# Side-chain preferences of a nanobody against a Micromonospora NIPSNAP protein

The target was a NIPSNAP protein from Micromonospora, or possibly one domain of it. Its site spanned helices, strands and loops, combining hydrophobic patches with many aspartates.

Target sequence: MLKGLPEVVGVQVVGVLDFYDGPLDGLALYEGHEYWFAAVPEWITGAQVSEPRVLVLHEITAEQAARVWGEHRQLTAFAQGEGDREAWARAWDSRTTCDDAPAVGWFYLPPTYVE

Starting nanobody (VHH) sequence: QVQLVESGGGLVQPGGSLRLSCAASGFSERTLRRLWMGWFRQAPGQGLEAVAAISWSNDVTYYADSVKGRFTISRDNSKNTLYLQMNSLRAEDTAVYYCAAQDVWGFGDSYRKIYWGQGTLVTVSS

The two are predicted to dock like this:
Amino acid sequence: MLKGLPEVVGVQVVGVLDFYDGPLDGLALYEGHEYWFAAVPEWITGAQVSEPRVLVLHEITAEQAARVWGEHRQLTAFAQGEGDREAWARAWDSRTTCDDAPAVGWFYLPPTYVE
Amino acid sequence: QVQLVESGGGLVQPGGSLRLSCAASGFSERTLRRLWMGWFRQAPGQGLEAVAAISWSNDVTYYADSVKGRFTISRDNSKNTLYLQMNSLRAEDTAVYYCAAQDVWGFGDSYRKIYWGQGTLVTVSS
Repeated sequence: MLKGLPEVVGVQVVGVLDFYDGPLDGLALYEGHEYWFAAVPEWITGAQVSEPRVLVLHEITAEQAARVWGEHRQLTAFAQGEGDREAWARAWDSRTTCDDAPAVGWFYLPPTYVE
Repeated sequence: QVQLVESGGGLVQPGGSLRLSCAASGFSERTLRRLWMGWFRQAPGQGLEAVAAISWSNDVTYYADSVKGRFTISRDNSKNTLYLQMNSLRAEDTAVYYCAAQDVWGFGDSYRKIYWGQGTLVTVSS
């Protein structure tokens, strides 16, 4: 159990930047506002492969959300448009993450998440 | 080159205190900002147990039930150093303590890589 963070419900993942057997980080809607989400590593929680992934919800500003959306569109265009691989790698390496924004709660996604 | 170096282990009587440190080096600033760090321990004849973990911001922490209320994890990002303050130590806390770090969102060879320190021995005995 994460110390001092409540479980929150009603989180809708709307932008996925990193993905491995489900979303790892990106943007979500919660109570009408955009938030950053990021997975808690399973080796910390001890979760088995079949158990739901735990994700932390972070409060971000509208400016932060807009920057993440712009980067999401760029990264998606590279992946779909068969663009310059080096440009994609640079964009990925320098992408905005907001794991350092204030945490407000945590939530589950099922192991077989499908948007 | 990435290194995690623990220090602060030793012999202490039950009820005593120790503070473990883990100096991290070789990580870029960008990697450090995404790095979860934690302490694990292994008692003789036992498996590896997660003790505590902390995110970069210090606002997301995990503790094993066996240490909750007695141990405090913290992280000084200006010194790239992880700490474990261990109070009210018990014989059951005797173990080798390992510092660990994972860049969950790294790229290439660093993707999801877990880095381990060499360990520091804590002995709690009369």

All structures and binding outcomes described here were computed, and none was measured. Every mutation was made in the binder, on the best design so far, called the working design. Numbering is sequential along each chain and follows no antibody scheme.

## CDR3 and the neighboring CDR1 contacts

The first step combined p.Val104Leu and p.Phe107Arg in CDR3, and its predicted effect on binding was favorable. Val104 had only grazed target Asp18, whereas leucine rested against target Pro41. Phe107 had lain against target Trp88, Ala89 and Trp92; arginine kept the Trp92 contact and formed a salt bridge with Asp93. Binder Arg34 also gained a bridge to target Asp99. Neither mutation could be credited alone, and both were carried forward.

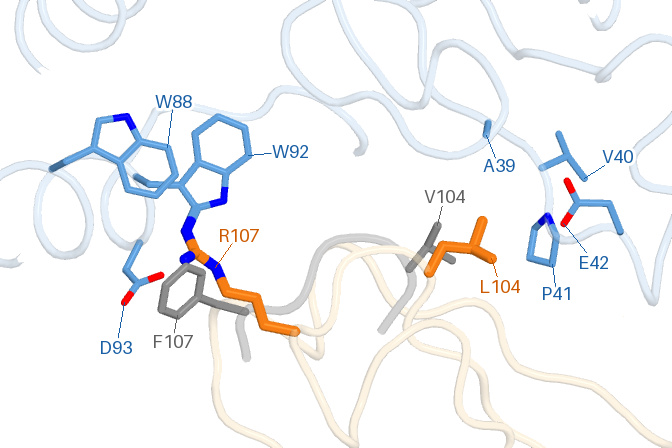
Mutations p.Val104Leu and p.Phe107Arg, with old side chains gray, new ones orange and target residues, including Pro41, Trp92 and Asp93, blue. In every panel, a dashed line is a polar contact in that particular model; the text goes by what most predictions agree on, which may be fewer bonds.

Carrying p.Arg34Asp in CDR1, the binder was impaired in predicted binding relative to the working design. Arginine had bridged target Asp25 and Asp99 and leaned on Thr97, despite the nearby positive charge of target Arg95. No reliable placement emerged for the aspartate, which the two acids probably repelled. Arg34 stayed.

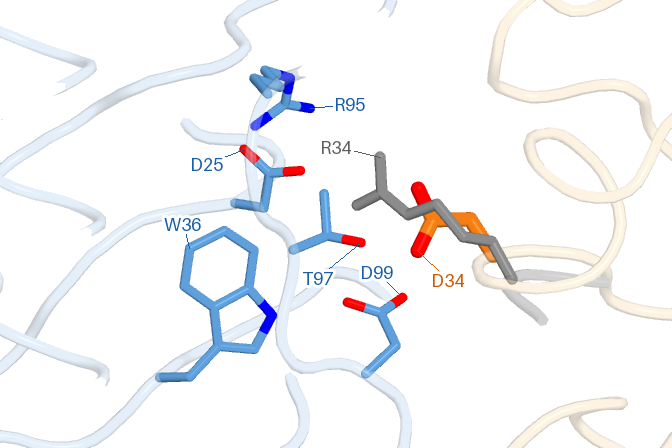
Mutation p.Arg34Asp with target Asp25, Arg95, Thr97 and Asp99.

Against the working design, the p.Arg107Tyr variant won on predicted affinity and was adopted. Tyrosine gave up the salt bridge and only brushed target Ala89, Trp92 and Asp93. Binder Arg30 meanwhile settled against target Asp93 and lost a hydrogen bond to the backbone of target Arg95. These contacts did not readily explain the gain.

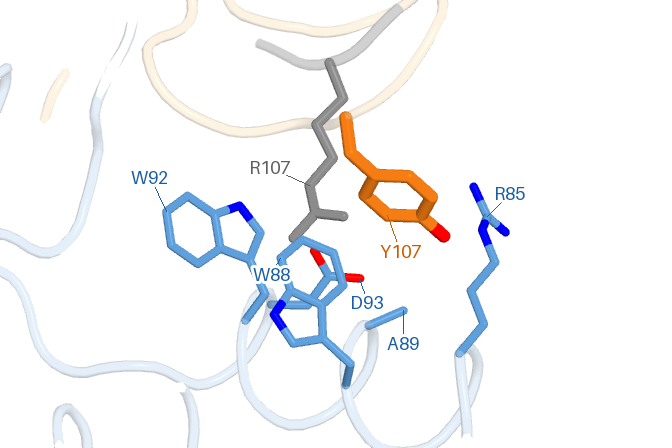
Mutation p.Arg107Tyr beside target Ala89, Trp92 and Asp93.

The p.Leu104Val variant was computed to bind less strongly than the working design. Leucine had lightly touched target Pro41 and Asp99, while the shorter valine made no lasting contact. Binder Arg30 also lost its packing against target Asp93, and binder Arg112 its bridge to target Asp18. Leucine, which was retained, may have helped partly by positioning other side chains.

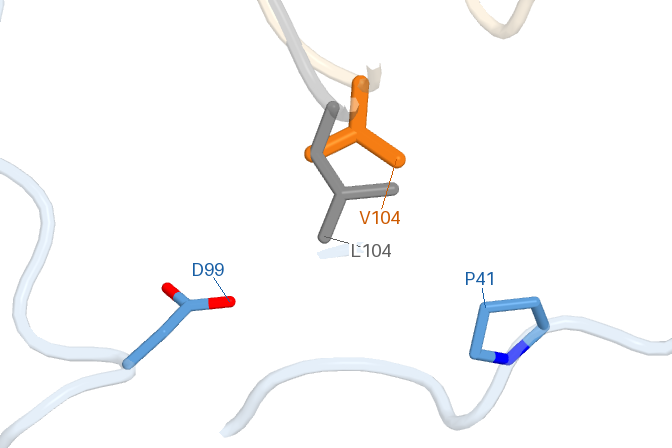
Mutation p.Leu104Val with target Pro41 and Asp99.

Together, p.Trp36Tyr and p.Arg112Lys likely disfavored complex formation and were set aside. In CDR1, Trp36 had covered target Val40, Pro41 and Ile44, but the smaller tyrosine missed Val40. In CDR3, Arg112 had bridged target Asp18 and touched Leu24, whereas lysine lay against target Tyr20, near the like charge of Arg53. Either reduced hydrophobic coverage or poorer charge pairing could have been responsible.

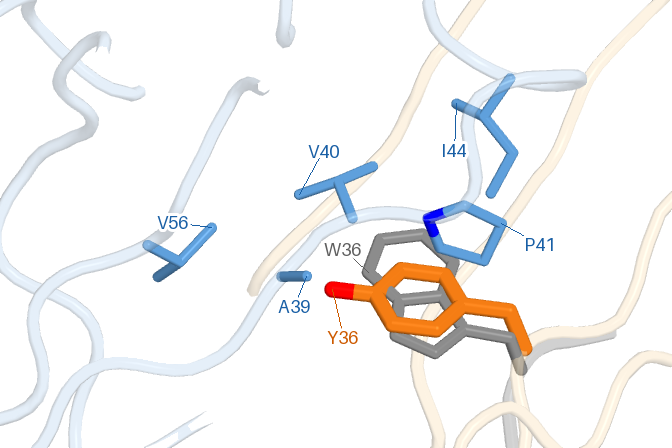
Mutation p.Trp36Tyr beside target Val40, Pro41 and Ile44.

Pairing p.Trp105Ser with p.Tyr107Arg had no appreciable effect on predicted binding. Trp105 had rested on target Arg95 and Thr97, while serine merely skimmed Asp18 and Leu24. Arg107 replaced tyrosine's light contacts with packing against target Trp88 and Trp92 and a bridge to Asp93. The binder shifted on the target, and gains may have offset losses. The working design was unchanged.

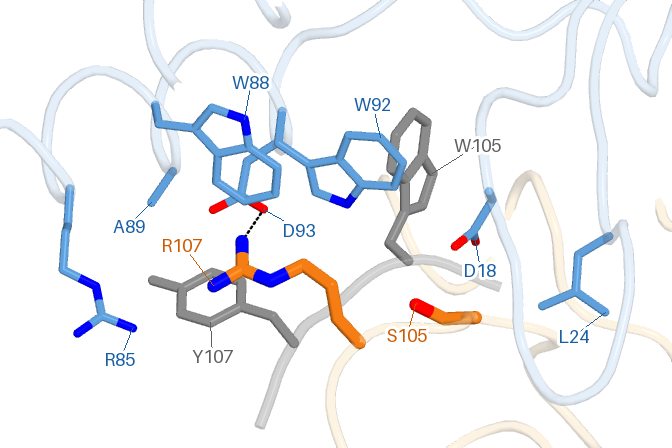
Mutations p.Trp105Ser and p.Tyr107Arg with target Asp18, Leu24, Trp88, Trp92 and Asp93.

## CDR1 and CDR2 along the target's C-terminal region

With p.Arg30Lys, modelled binding fell below that of the working design. Lysine preserved the positive charge and the hydrogen bond to the backbone of target Asp93, but no longer packed against that residue. Binder Tyr111 also lost its packing with target Tyr20. Charge alone therefore seemed insufficient, and arginine, with its longer reach and flat guanidinium group, was kept.

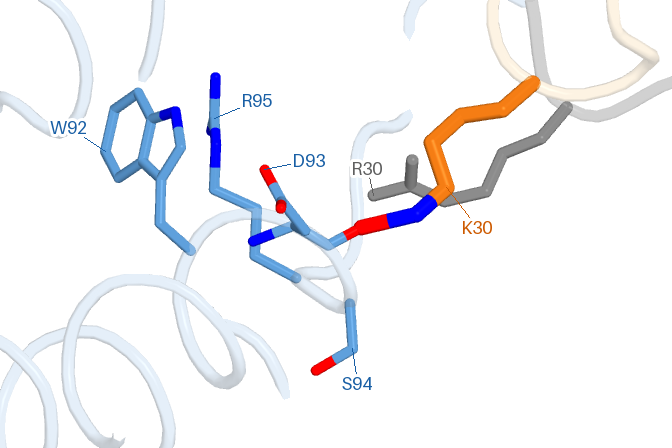
Mutation p.Arg30Lys beside target Trp92, Asp93, Ser94 and Arg95.

In CDR2, p.Ser55Leu surpassed the working design in predicted affinity and was carried forward. Serine had lacked a stable partner, whereas leucine just reached target His58 and Asp99. Binder Arg30 gained a salt bridge with target Asp93, while binder Arg33 lost one with target Asp100. Leucine may have filled spare space, although such light contacts explained the gain only in part.

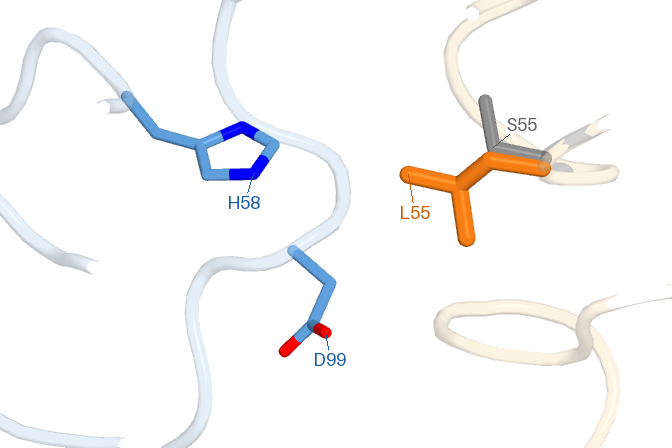
Mutation p.Ser55Leu with target His58 and Asp99.

The variant combining p.Arg30Asn and p.Arg34His was expected to bind less strongly than the working design and was dropped. Asn30 scarcely reached target Asp93, which arginine had held by a hydrogen bond, a salt bridge and packing. His34 hydrogen-bonded to target Thr97 but lacked the bridges to Asp25 and Asp99. Poorer engagement of these acids was a plausible cause, though the loss could not be apportioned between the mutations.

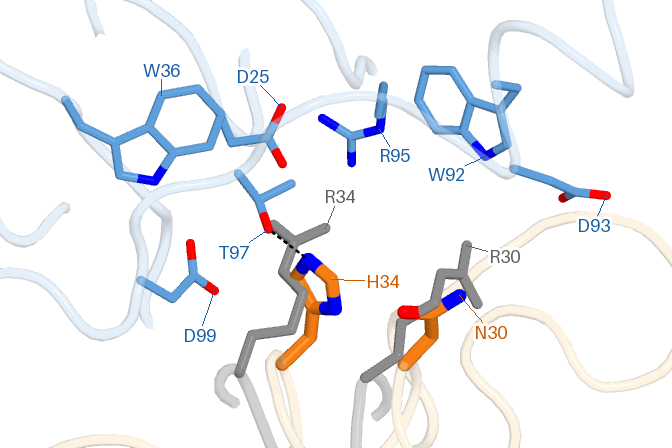
Mutations p.Arg30Asn and p.Arg34His with target Asp25, Asp93, Thr97 and Asp99.

On its own, p.Arg30Tyr was predicted to disfavor complex formation strongly. Tyrosine found no persistent partner, so all three interactions with target Asp93 disappeared, and binder Tyr107 lost its packing against target Ala89. A rigid, neutral ring apparently could not replace a flexible cation beside this acid. Arg30 remained.

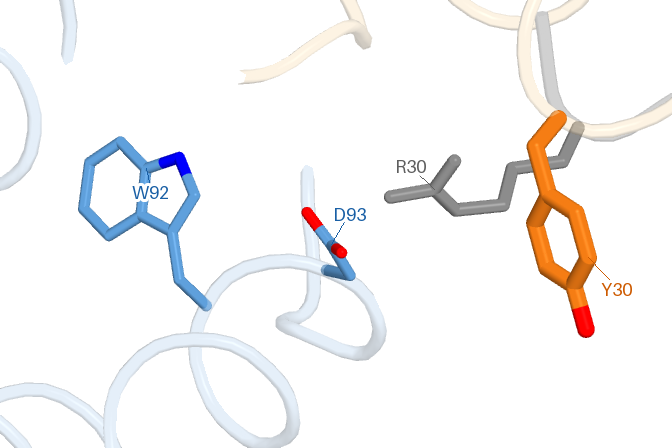
Mutation p.Arg30Tyr beside target Trp92 and Asp93.

## CDR3 and CDR1 across the target's strands and central patch

The computed effect of p.Gly106Phe was highly unfavorable. The glycine backbone had hydrogen-bonded to target Trp92; with phenylalanine, the backbone bonded to target Asp18 instead and the ring met Tyr20. Binder Arg30 also lost its bridge to target Asp93. Glycine was kept, and probably allowed a loop conformation or close approach that a bulky residue prevented.

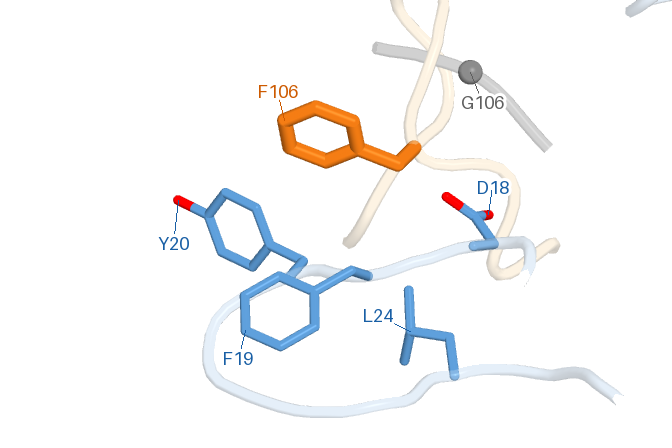
Mutation p.Gly106Phe near target Asp18 and Tyr20, with the old binder superposed on the new pose.

Carrying p.Arg34Gln and p.Leu104Ser, the binder was essentially unchanged in predicted binding, and the pair was not adopted. Glutamine replaced the salt bridges to target Asp25 and Asp99 with hydrogen bonds, suggesting that a neutral donor could serve here. Serine lost leucine's light contacts, as valine had, yet this variant showed no net penalty. Binder Arg30 and Arg112 lost their bridges, while binder Tyr107 gained a hydrogen bond to target Asp93, so compensation was possible.

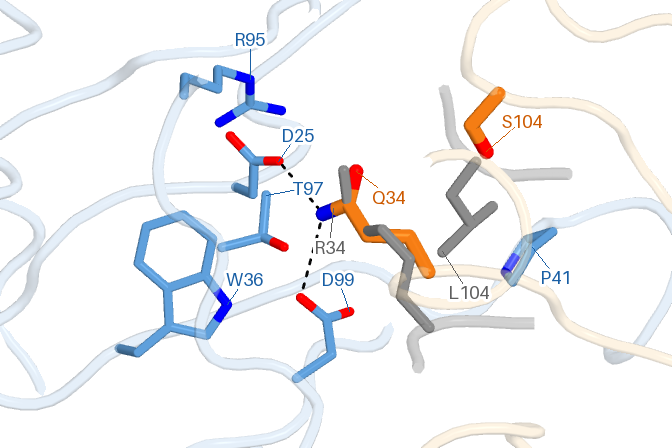
Mutations p.Arg34Gln and p.Leu104Ser with target Asp25, Pro41, Thr97 and Asp99.

The variant with p.Trp105Ser and p.Arg112Leu roughly tied with the working design on predicted affinity and did not replace it. Serine exchanged packing against target Arg95 and Thr97 for glancing contacts with Asp18, Leu24 and Trp92. Leucine gave up arginine's bridge to target Asp18 and lay against Tyr20. That hydrophobic contact may have compensated, and neither original side chain appeared indispensable.

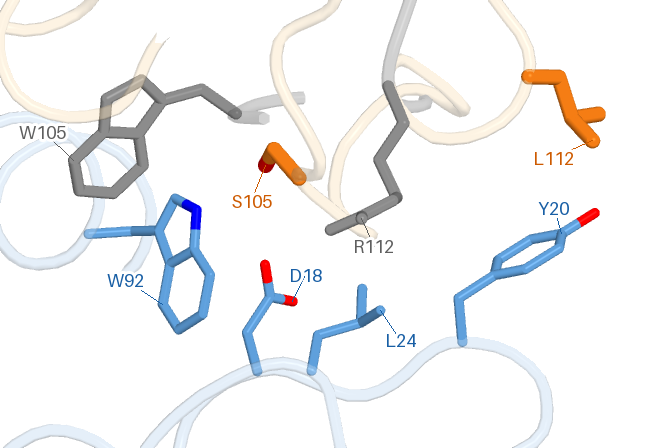
Mutations p.Trp105Ser and p.Arg112Leu near target Asp18, Tyr20, Leu24 and Trp92, with the old binder superposed on the new pose.

The p.Trp36Arg variant was modelled to bind far less strongly than the working design. Arginine still touched target Pro41 and Ile44, and added a hydrogen bond to the Ala39 backbone and a bridge to Asp99. However, it lost target Val40, the binder shifted, and binder Arg30 lost its packing and bridge with target Asp93. New polar bonds apparently could not replace a broad ring on this hydrophobic patch, and Trp36 stayed.

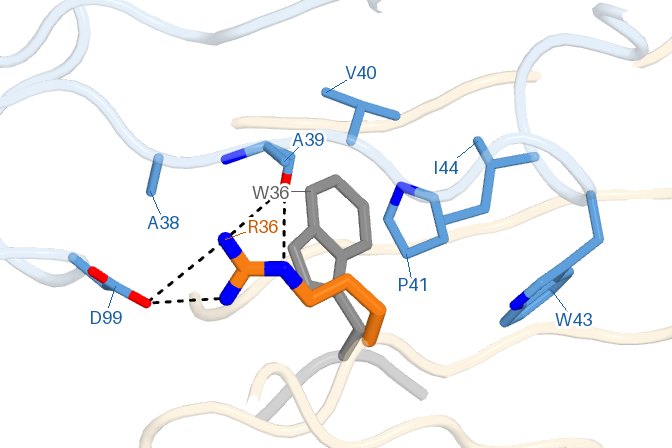
Mutation p.Trp36Arg with target Ala39, Val40, Pro41, Ile44 and Asp99.

The step joining p.Tyr111Lys and p.Arg112Tyr was predicted to disfavor complex formation markedly and was rejected. Tyr111 had hydrogen-bonded to target Asp18 and packed against both Asp18 and Tyr20; lysine offered only a bridge to Asp18. Tyr112 met target Tyr20 in place of Asp18 and Leu24. Because leucine at 112 had been tolerated with similar contacts, suspicion fell on the loss of Tyr111, although no variant isolated it.

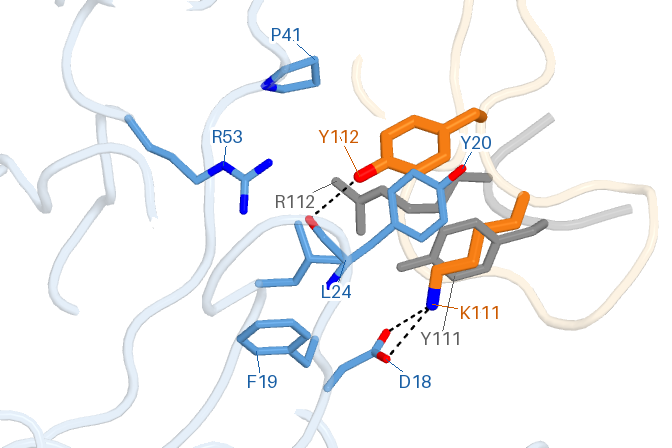
Mutations p.Tyr111Lys and p.Arg112Tyr with target Asp18, Tyr20 and Leu24.

## The interface as a whole

The best design overall differed from the start by p.Ser55Leu, p.Val104Leu and p.Phe107Tyr. Its predicted binding was far better, and its interface was modelled with confidence.

Final sequence: QVQLVESGGGLVQPGGSLRLSCAASGFSERTLRRLWMGWFRQAPGQGLEAVAAILWSNDVTYYADSVKGRFTISRDNSKNTLYLQMNSLRAEDTAVYYCAAQDLWGYGDSYRKIYWGQGTLVTVSS

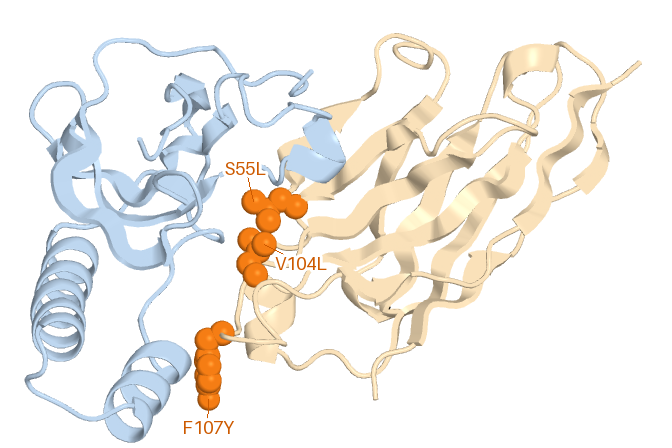
The final complex, with the target pale blue, the binder pale orange and the side chains differing from the start as orange spheres.

The predictions favored a binder that covered the target's hydrophobic patch while engaging the surrounding aspartates. Binder Trp36 lay over target Val40, Pro41 and Ile44, and binder Phe40, Tyr62, Gln102 and Ile114, which were never varied, met target Trp43 or Ile44. Single mutations supported tryptophan at binder position 36, arginine at 30 facing target Asp93, and glycine at 106. Position 34 appeared to need a donor reaching target Asp25 and Asp99, either arginine or perhaps glutamine. Leucine was preferred to serine at 55 and to valine at 104, and tyrosine to arginine at 107, despite modest contacts. Paired mutations suggested keeping tyrosine at 111 and allowed some latitude at 105 and 112.

The predictions argued against an acid at binder position 34, lysine or tyrosine at 30, a bulky ring at 106 and arginine at 36. They also cautioned against judging a mutation by its new salt bridge alone, since contacts elsewhere often changed with it.